# Trial by trial: a nanobody against a hemerythrin domain-containing protein from Anaeromyxobacter

The target is a hemerythrin domain-containing protein from Anaeromyxobacter; the sequence shown may be one domain of it.

Target sequence: MQTHTGTRSLAEEAVAVLLECHGRLRSFIELADRLAVAGAMGAEEVARAAAGIRQYFAEALPLHAQDEEESVLPRLAGRDRQVDAALVTMHRDHAGHALAVSHVLAVCSELVASPGRREELAPALIAAVATLREHFSHHLVLEEEVIFPALRTLLGDGARADIARELRARRDHSSR

Starting nanobody, numbered sequentially along the chain: EVQLVESGGGLVQAGGSLRLSCVASGIIDDESWLAWYRQPPGNERDWVATIHDESISYADSVKGRFTVSRDNAKNTLYLQMNSLEPEDTATYYCWDIMESIWGQGTLVTVSS

Folding the sequences together gives this model.
């Protein structure tokens, strides 16, 4: 448990962690794009990048969606009509995550097994990245501009601290 | 649009138990995001518990005392409330994230 007097309290940590998760999501979309369009890459580098992209979208992204569905959504719901509309959109977007990531997961699994196929699979990976950008661009902005600020304006310090503890607990399972 | 109707509230002594029901007019399944909320007299609505797929979450104030469950065949959500305290006195609502309307709820009064 964090007891040091770092740069932020537990109540402040909830929003920071959610934003950091969005930063990681954007970084892995960029990595997938680089993997698709890079000139020369060695087989070990291809396999390593593909494995990282696969692990993020198969394992880490679902945890972030759980943060929002299980910790954020229940506490914000019913407090503000505009925020509620955004929560409905967020929930619908989350239901689409599995389909949106299915292509990048499939391509990266092939590249882990057969990294020499990168040039052959590049068009499929380019298309998969386009699907990711289309699905996530509005989704992340909606959360960052409407939902995450609402955590500060509609919830007290205790509720935000509870969210942060839940986010931390969700990651402590050694399921990496 | 699914309508959810709560029932099972009433007067109960502290330490007692009560089971609330929430019947849906449409289909409830494992992918439905369903929750219980409560509104104490003169206060804002507070989250109590959520069930979605295999995940169940509870507010800290009710953990270990309240249990949510779902019966898809009956389109019904349940809230089993044990070890009730006067602070649990509230109107209880069930809710689906896709619903646009809160119902009338069911009143639970816990007497000391």
């Amino acid at each position: 448990m964090q007891t040091h007097t770092g740069t932020r309290s537990l109540a402040e940590e909830a929003v920071a962690v959610l934003l950091e998760c969005h930063g990681r999501l954007r970084s892995f979309i960029e990595l997938a794009d680089r993997l698709a369009v890079a000139g020369a890459m060695g087989a070990e580098e291809v396999a390593r990048a593909a494995a990282g992209i696969r692990q993020y979208f198969a394992e880490a992204l679902p945890l972030h969606a759980q943060d929002e569905e299980e910790s954020v959504l229940p506490r914000l719901a019913g407090r503000d009509r505009q925020v509620d509309a955004a929560l409905v959109t967020m929930h619908r977007d989350h239901a689409g995550h599995a389909l949106a990531v299915s292509h990048v997961l499939a391509v990266c699994s092939e590249l882990v097994a057969s990294p020499g196929r990168r040039e052959e699979l590049a068009p499929a990976l380019i298309a998969a990245v386009a699907t990711l950008r289309e699905h996530f661009s509005h989704h992340l902005v909606l959360e960052e501009e409407v939902i995450f600020p609402a955590l500060r304006t509609l919830l007290g310090d205790g509720a935000r601290a509870d969210i942060a503890r839940e986010l931390r607990a969700r990651r402590d399972h050694s399921s990496r | 649009e699914v309508q959810l109707v709560e029932s099972g509230g009433g007067l109960v002594q502290a330490g007692g138990s009560l089971r609330l029901s929430c019947v849906a007019s449409g289909i409830i399944d494992d992918e439905s995001w369903l929750a219980w909320y409560r509104q104490p007299p003169g206060n804002e609505r507070d989250w109590v518990a959520t069930i979605h797929d295999e995940s169940i979450s509870y507010a800290d104030s009710v953990k270990g005392r309240f249990t949510v469950s779902r019966d898809n065949a009956k389109n019904t959500l349940y809230l089993q409330m044990n070890s009730l305290e006067p602070e649990d006195t509230a109107t209880y609502y069930c809710w689906d994230i896709m619903e646009s309307i809160w119902g009338q709820g069911t009143l639970v009064t816990v007497s000391s």

The structures and binding effects described here are plausible, but all of them are computed predictions, not measurements.

## Trial 1: I97K

The first swap, I97K in CDR3, was made on the starting design, which served as the parent sequence. It was predicted to be strongly deleterious, and the parent stayed as it was. In the parent, the binder's I97 lay against the target's L73, V88 and H91. With K97 the modelled complex was too uncertain for any new contacts to be read. A likely reason is that a charged lysine is poorly suited to a spot where isoleucine had met the apolar side chains of L73 and V88.

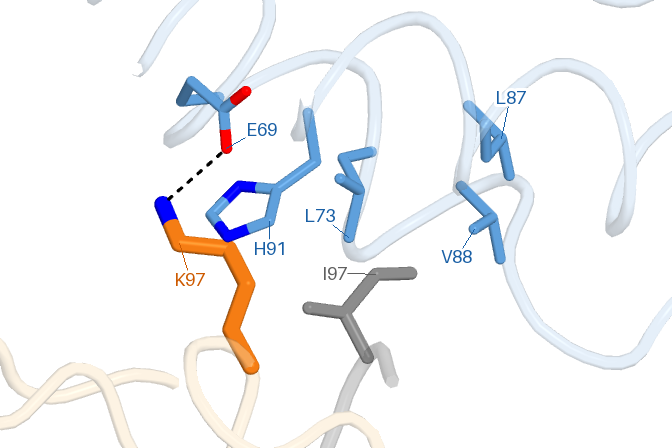
Close-up of I97K, with the old side chain in gray, the new one in orange and the target's E69, L73, L87, V88 and H91 in blue. Each close-up shows one of several predicted models, with close polar atoms joined by dashes; the text goes by what most predictions agree on, which may be fewer bonds.

## Trial 2: W33F/S55H

This trial joined W33F in CDR1 to S55H in CDR2. The pair was inferior to the parent by the score, and neither swap was kept. The parent's W33 hydrogen-bonded to the backbone of the target's E69 and rested on L73, P74 and H91. F33 still touched L73 and H91 but lost P74 and the hydrogen bond, which a phenylalanine side chain cannot make. At position 55, histidine kept serine's hydrogen bond to the target's E70 and added packing against it. The binder's D60 also came near the target's E166, a pairing of like charges. The lost hydrogen bond may explain the result, but the two swaps were not separated.

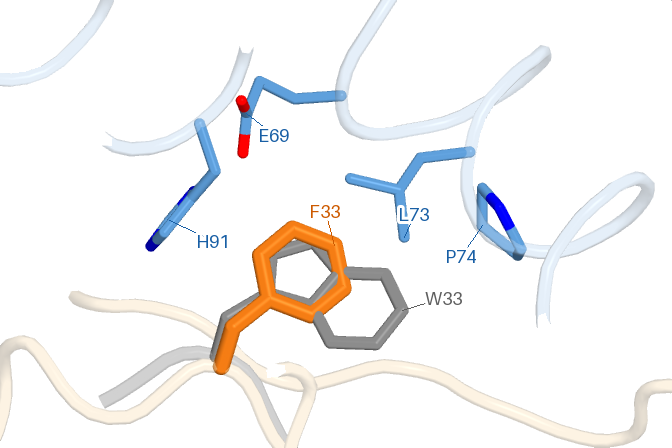
Close-up of W33F, with the target's E69, L73, P74 and H91.

## Trial 3: T50I/M98Y

Here T50I in CDR2 was combined with M98Y in CDR3. Together they were computed to be highly unfavorable, and the parent sequence was unchanged. T50 had made only slight contact with the target's P74, while M98 had packed against V88 and R92. The model of the variant was not reliable enough to show where I50 or Y98 would go. The contacts therefore do not explain the drop, nor do they show which swap was responsible.

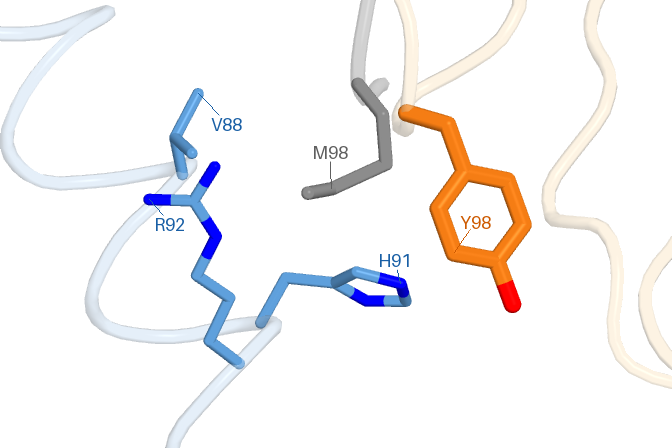
Close-up of M98Y, with the variant laid onto the earlier design's pose and the target's V88, H91 and R92 drawn.

## Trial 4: W33Y/M98E

The next pair was W33Y in CDR1 and M98E in CDR3. It was superior to the parent by the score, so both swaps were carried forward. Y33 kept the hydrogen bond to the backbone of the target's E69 and packed against E69, L73 and H91, giving up W33's contact with P74. E98 exchanged methionine's packing on V88 and R92 for a hydrogen bond to the target's H91. Elsewhere, the binder's Y37 now touched P74 and its W95 reached L73, though D60 sat close to the acidic E166. A polar partner for H91 is one plausible source of the gain, but the trial does not divide the credit between the swaps.

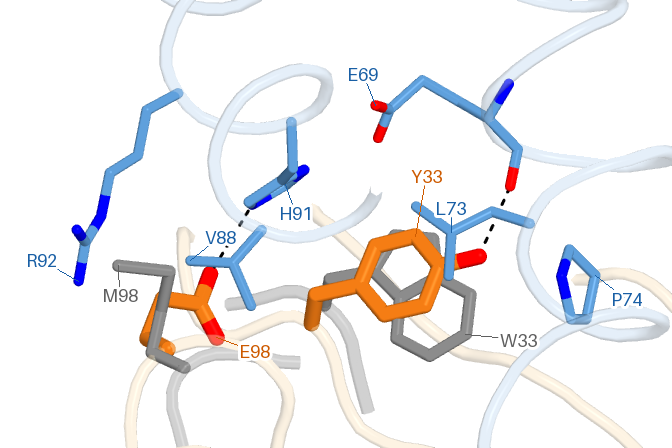
Close-up of W33Y and M98E, with the target's E69, L73, P74, V88, H91 and R92.

## Trial 5: I97F

With Y33 and E98 now in the parent sequence, I97F returned to the CDR3 position of the first trial. The swap was predicted to be deleterious and was dropped. F97 kept all of isoleucine's contacts, with the target's L73, V88 and H91, and added L87. A longer contact list thus came with a poorer prediction. The larger aromatic ring may fit less well here, but the contacts themselves do not show why.

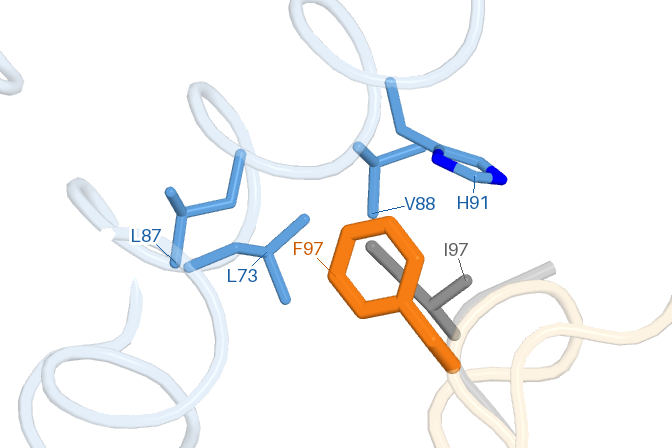
Close-up of I97F, with the target's L73, L87, V88 and H91.

## Trial 6: S57R

S57R placed an arginine in CDR2, where S57 had made only a marginal contact with the target's E70. It was computed to be neutral, and the parent was retained. R57 packed against E70 and formed a salt bridge with the target's E166, but it also came close to R170, another positive charge. Y37 and W102 of the binder gained contact with the target's A77, and the binder's D46 formed a salt bridge with R79, while H52 lost its contact with H91. Attraction to E166 may have been offset by repulsion from R170.

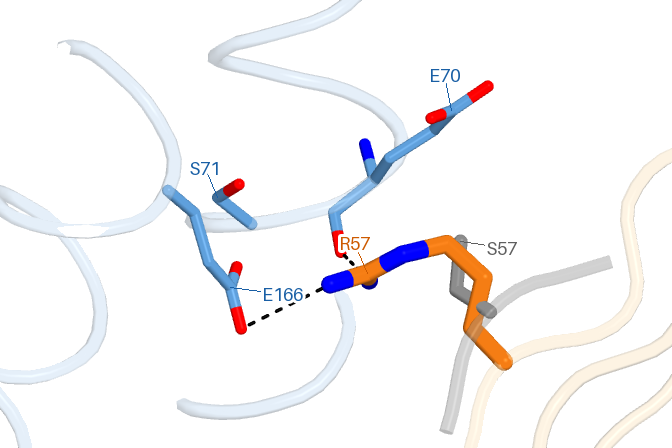
Close-up of S57R, with the target's E70, S71 and E166.

## Trial 7: Y33F/E98D

This pair altered both positions changed in trial 4: Y33F in CDR1 and E98D in CDR3. It was inferior by the score, so Y33 and E98 remained. F33 still lay against the target's L73 and H91 but lost its packing on E69 and the hydrogen bond to that residue's backbone. D98 kept the hydrogen bond to H91 that E98 had made. The binder's H52 also came away from H91. Losing the tyrosine hydroxyl, the only difference between the two side chains at 33, fits the decline, although a contribution from E98D cannot be excluded.

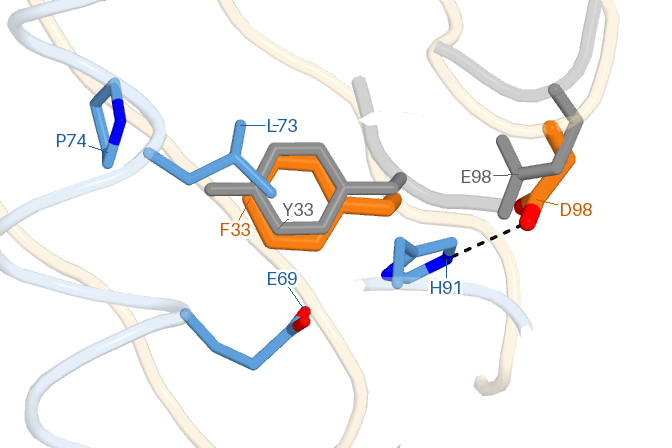
Close-up of Y33F and E98D, with the target's E69, L73, P74 and H91.

## Trial 8: Y33N

Y33N tested the CDR1 position alone. The swap was predicted to be strongly deleterious, and Y33 stayed. N33 kept the hydrogen bond to the backbone of the target's E69 and gained another to E69 itself, but tyrosine's packing on E69, L73 and H91 was gone. Around it, the binder's H52 moved from H91 to E69, I97 touched L87, and D60 was no longer close to E166. The small, polar asparagine probably could not replace the aromatic surface, even with its hydrogen bonds in place.

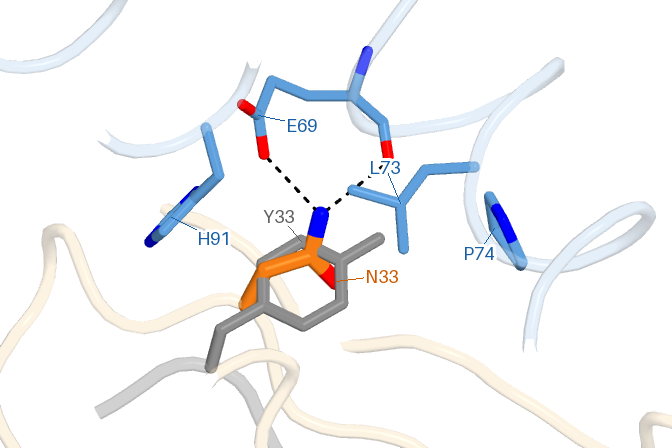
Close-up of Y33N, with the target's E69, L73, P74 and H91.

## Trial 9: S55N

S55N exchanged one small polar CDR2 residue for another. The outcome was computed to be neutral, and the parent sequence kept its serine. S55 had hydrogen-bonded to the target's E70, whereas N55 made only a glancing contact with it. The binder's H52 also lost its contact with H91. One reading is that serine's uncharged hydrogen bond had contributed little to the predicted binding.

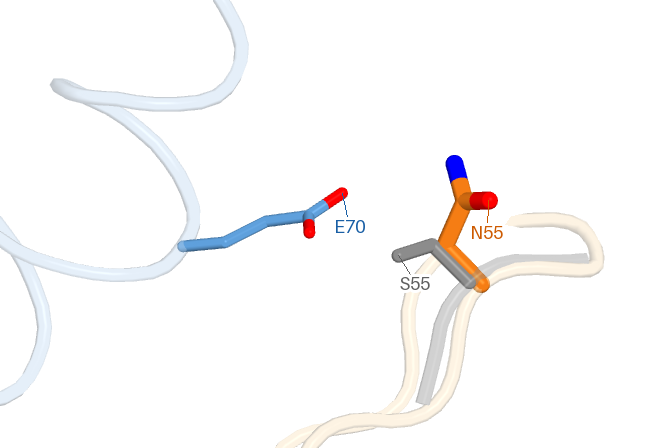
Close-up of S55N, with the target's E70.

## Trial 10: I97S

I97S brought a small polar side chain to the same CDR3 position as trials 1 and 5. By the score it was far inferior, and I97 was kept. The parent's isoleucine touched the target's L73, V88 and H91; for S97 the model gave no dependable placement. Serine offers much less apolar surface to L73 and V88, which is a reasonable explanation for the loss.

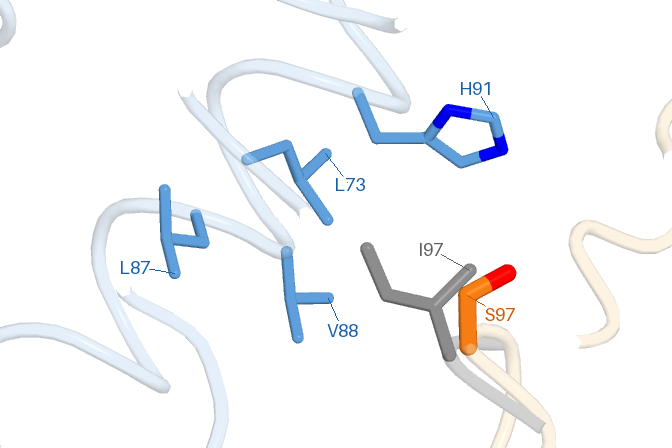
Close-up of I97S, with the variant laid onto the earlier design's pose and the target's L73, L87, V88 and H91 drawn.

## Trial 11: S55R

S55R put a long, positively charged side chain at the CDR2 position examined in trial 9. It was predicted to be beneficial, and R55 joined Y33 and E98 in the parent sequence. The serine's hydrogen bond to the target's E70 gave way to a salt bridge with the same residue. Opposite charges offer a simple explanation, and because this swap was made alone, the predicted gain belongs to it.

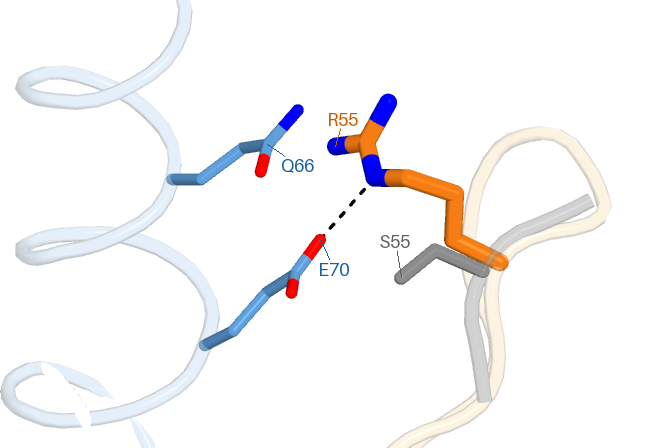
Close-up of S55R, with the target's Q66 and E70.

## Trial 12: S57I

S57I tried a greasy side chain at CDR2 position 57, now alongside R55. The effect was computed to be neutral, so S57 remained. Serine had barely reached the target's E70, while I57 packed against it. Extra contact with an acidic residue may be worth little when the new side chain is apolar and cannot pair with the charge.

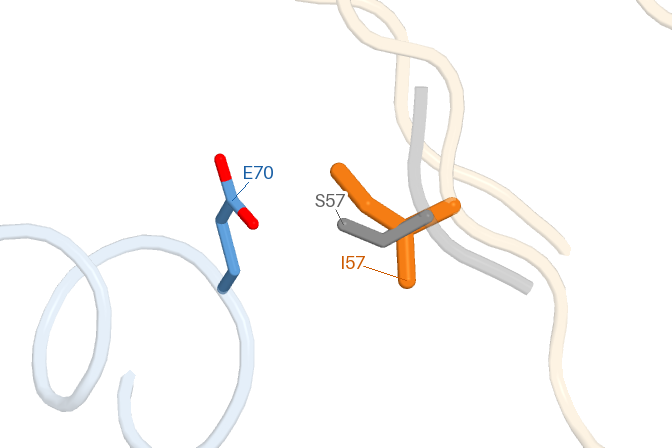
Close-up of S57I, with the target's E70.

## Trial 13: I97L

I97L exchanged one branched aliphatic residue in CDR3 for another of the same size. It was predicted to be neutral, and the parent kept isoleucine. L97 touched the same three target residues as I97 had: L73, V88 and H91. The binder's D60 was no longer listed close to the target's D162. The similar size and apolar character of the two side chains fit the unchanged prediction.

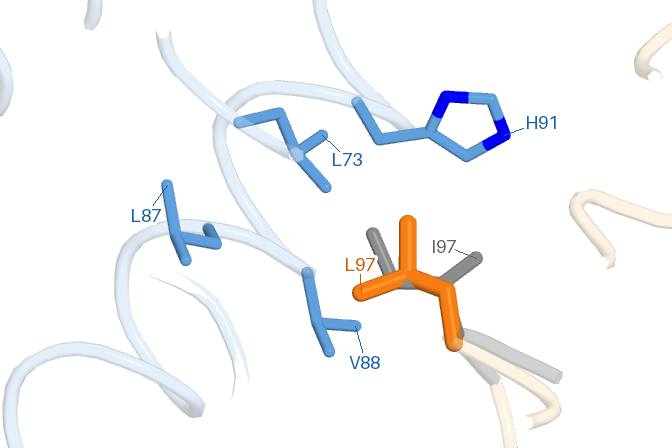
Close-up of I97L, with the target's L73, L87, V88 and H91.

## Trial 14: S57R/I97F

S57R in CDR2 and I97F in CDR3, each tried singly before R55 was adopted, were now combined. The pair was computed to be unfavorable, and neither was retained. R57 packed against the target's E70 and formed a salt bridge with it, again close to R170. F97 again added L87 to isoleucine's contacts, but the binder's Y37 lost P74, and W95 lost both L73 and A77. Since S57R had been neutral alone and I97F deleterious, the phenylalanine is the likelier cause, though the parent sequence had changed in between.

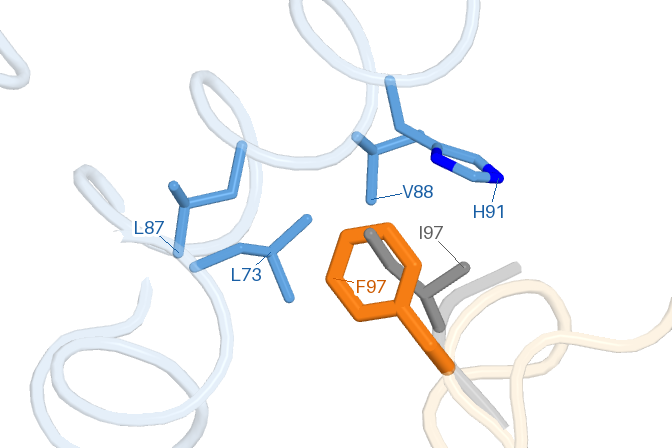
Close-up of I97F, with the target's L73, L87, V88 and H91.

## Trial 15: R55N/I97N

This trial placed asparagine at two positions, through R55N in CDR2 and I97N in CDR3. The result was inferior by the score, and the parent was unchanged. N55 lost the salt bridge and scarcely met the target's E70. N97 kept L73 but lost V88 and H91. The binder's W95 shifted from L73 to G78 and D84, and D60 was no longer near D162. Lost charge pairing at 55 and lost apolar contact at 97 both fit the decline, and their shares cannot be separated.

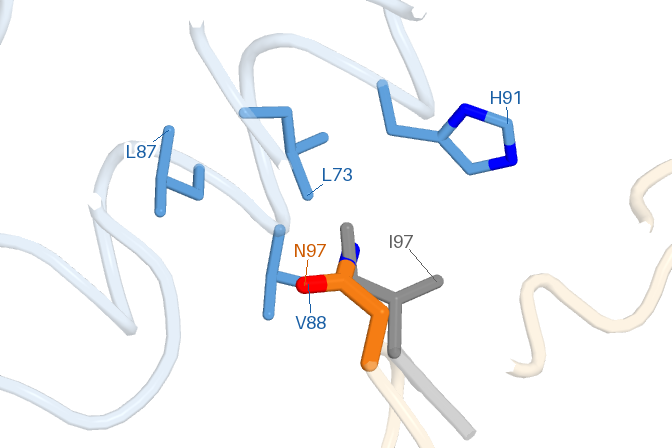
Close-up of I97N, with the target's L73, L87, V88 and H91.

## Trial 16: R55Q/W95I

R55Q in CDR2 was paired with W95I in CDR3. Together they were predicted to be strongly deleterious, and both were discarded. The whole binding pose moved. Q55 hydrogen-bonded to the target's H91 instead of pairing with E70, and I95 only grazed G78, where W95 had packed on L73 and A77. The binder lost Y33's hydrogen bond to the E69 backbone, E44's salt bridge with R79 and W47's contact with R75. New contacts, from Y33 to V88 and from I97 to A77 and D84, did not compensate. Isoleucine's smaller surface may have weakened the anchoring, but the pair leaves this open.

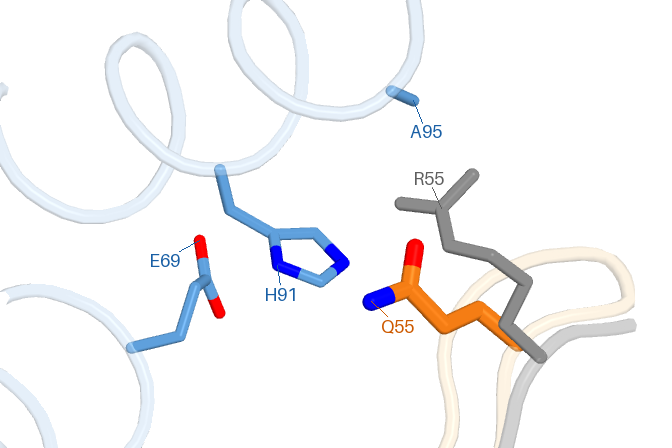
Close-up of R55Q, with the old binder laid onto the new pose and the target's E69, H91 and A95 drawn.

## Trial 17: R55S/W95S

R55S restored the earlier CDR2 serine, while W95S removed the CDR3 tryptophan. The combination was computed to be highly unfavorable, and the parent sequence stood. Its model was too uncertain to show what S55 or S95 touched, so only the old contacts are known: R55 with the target's E70, and W95 with L73 and A77. Serine at 55 had already been part of an earlier parent that trailed this one less severely. Most of the predicted loss therefore probably came from replacing the large aromatic W95 with a small polar residue.

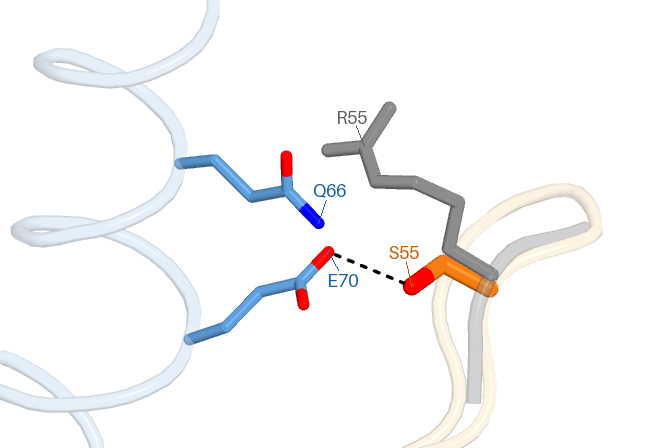
Close-up of R55S, with the target's Q66 and E70.

## Trial 18: I97G

I97G stripped the side chain from CDR3 position 97. It was inferior by a wide margin in the score, and I97 was retained. The pose shifted, leaving G97 with only faint contact with the target's D84 and V88. Y33's hydrogen bond to the E69 backbone, W47's packing on R75 and R55's salt bridge with E70 all disappeared. The backbone of the binder's E31 gained a hydrogen bond to R92, and W95 reached G78 and D84. Without a side chain, glycine could not supply isoleucine's apolar contact, which may have helped to unseat the binder.

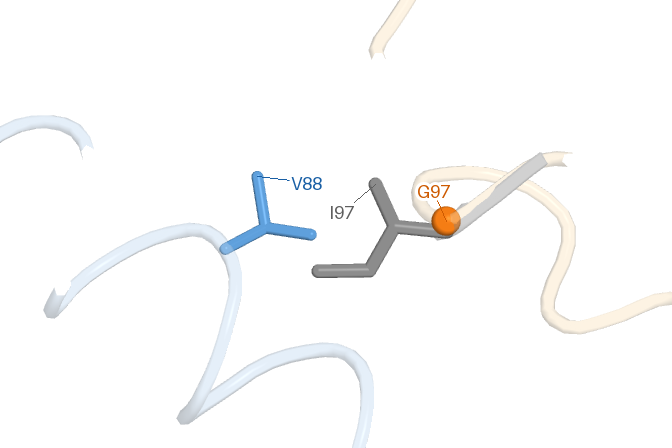
Close-up of I97G, with the old binder laid onto the new pose and the target's V88 drawn.

## The final sequence: W33Y/S55R/M98E

The best design was the parent sequence left by trial 11, which carries W33Y, S55R and M98E. It is predicted to be far superior to the starting design.

Final nanobody sequence: EVQLVESGGGLVQAGGSLRLSCVASGIIDDESYLAWYRQPPGNERDWVATIHDERISYADSVKGRFTVSRDNAKNTLYLQMNSLEPEDTATYYCWDIEESIWGQGTLVTVSS

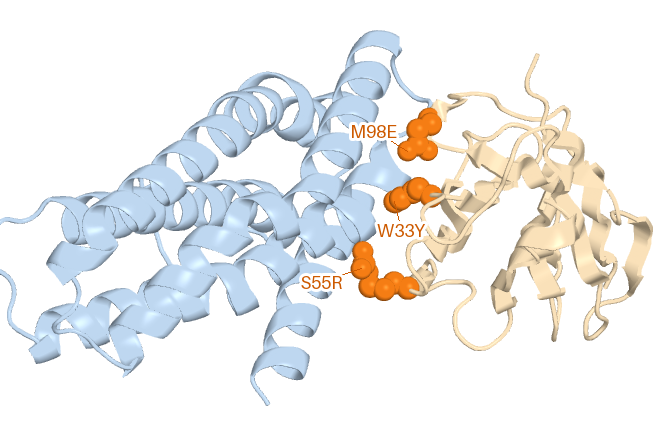
The whole final complex, with the target in pale blue, the binder in pale orange and the side chains that differ from the start shown as orange spheres.

## What this target wants from a binder

The predictions favor an apolar CDR3 core set against the target's L73, V88 and H91. At position 97, isoleucine and leucine were equivalent. Lysine, serine and glycine were far worse, phenylalanine was worse despite its added contact, and asparagine was worse in a pair. The need is for a medium-sized aliphatic side chain, not simply more contact.

W95 should stay large and aromatic, where it can cover L73 and A77. Both replacements came in pairs, but the serine trial points fairly clearly to this position.

Position 33 favors tyrosine, which combines packing on E69, L73 and H91 with a hydrogen bond to the E69 backbone. Asparagine kept the hydrogen bond without the packing and fared far worse. Phenylalanine kept part of the packing without the hydrogen bond and was worse in both of its pairs. Tyrosine's advantage over tryptophan is less certain, because it arrived together with E98.

At 98, glutamate is a sound choice beside H91, though its own share of the gain is unknown. At 55, a positive charge facing E70 is the clearest single improvement, while serine and asparagine were interchangeable before it. Position 57 is tolerant: neither arginine nor isoleucine helped, and arginine came close to R170.

The framework residues E44, beside R79, and W47, on P74 and R75, were never varied, but their contacts are reasonable ones to preserve. D60 lies near the acidic D162 and E166, so adding more negative charge there looks unwise, although no trial tested it.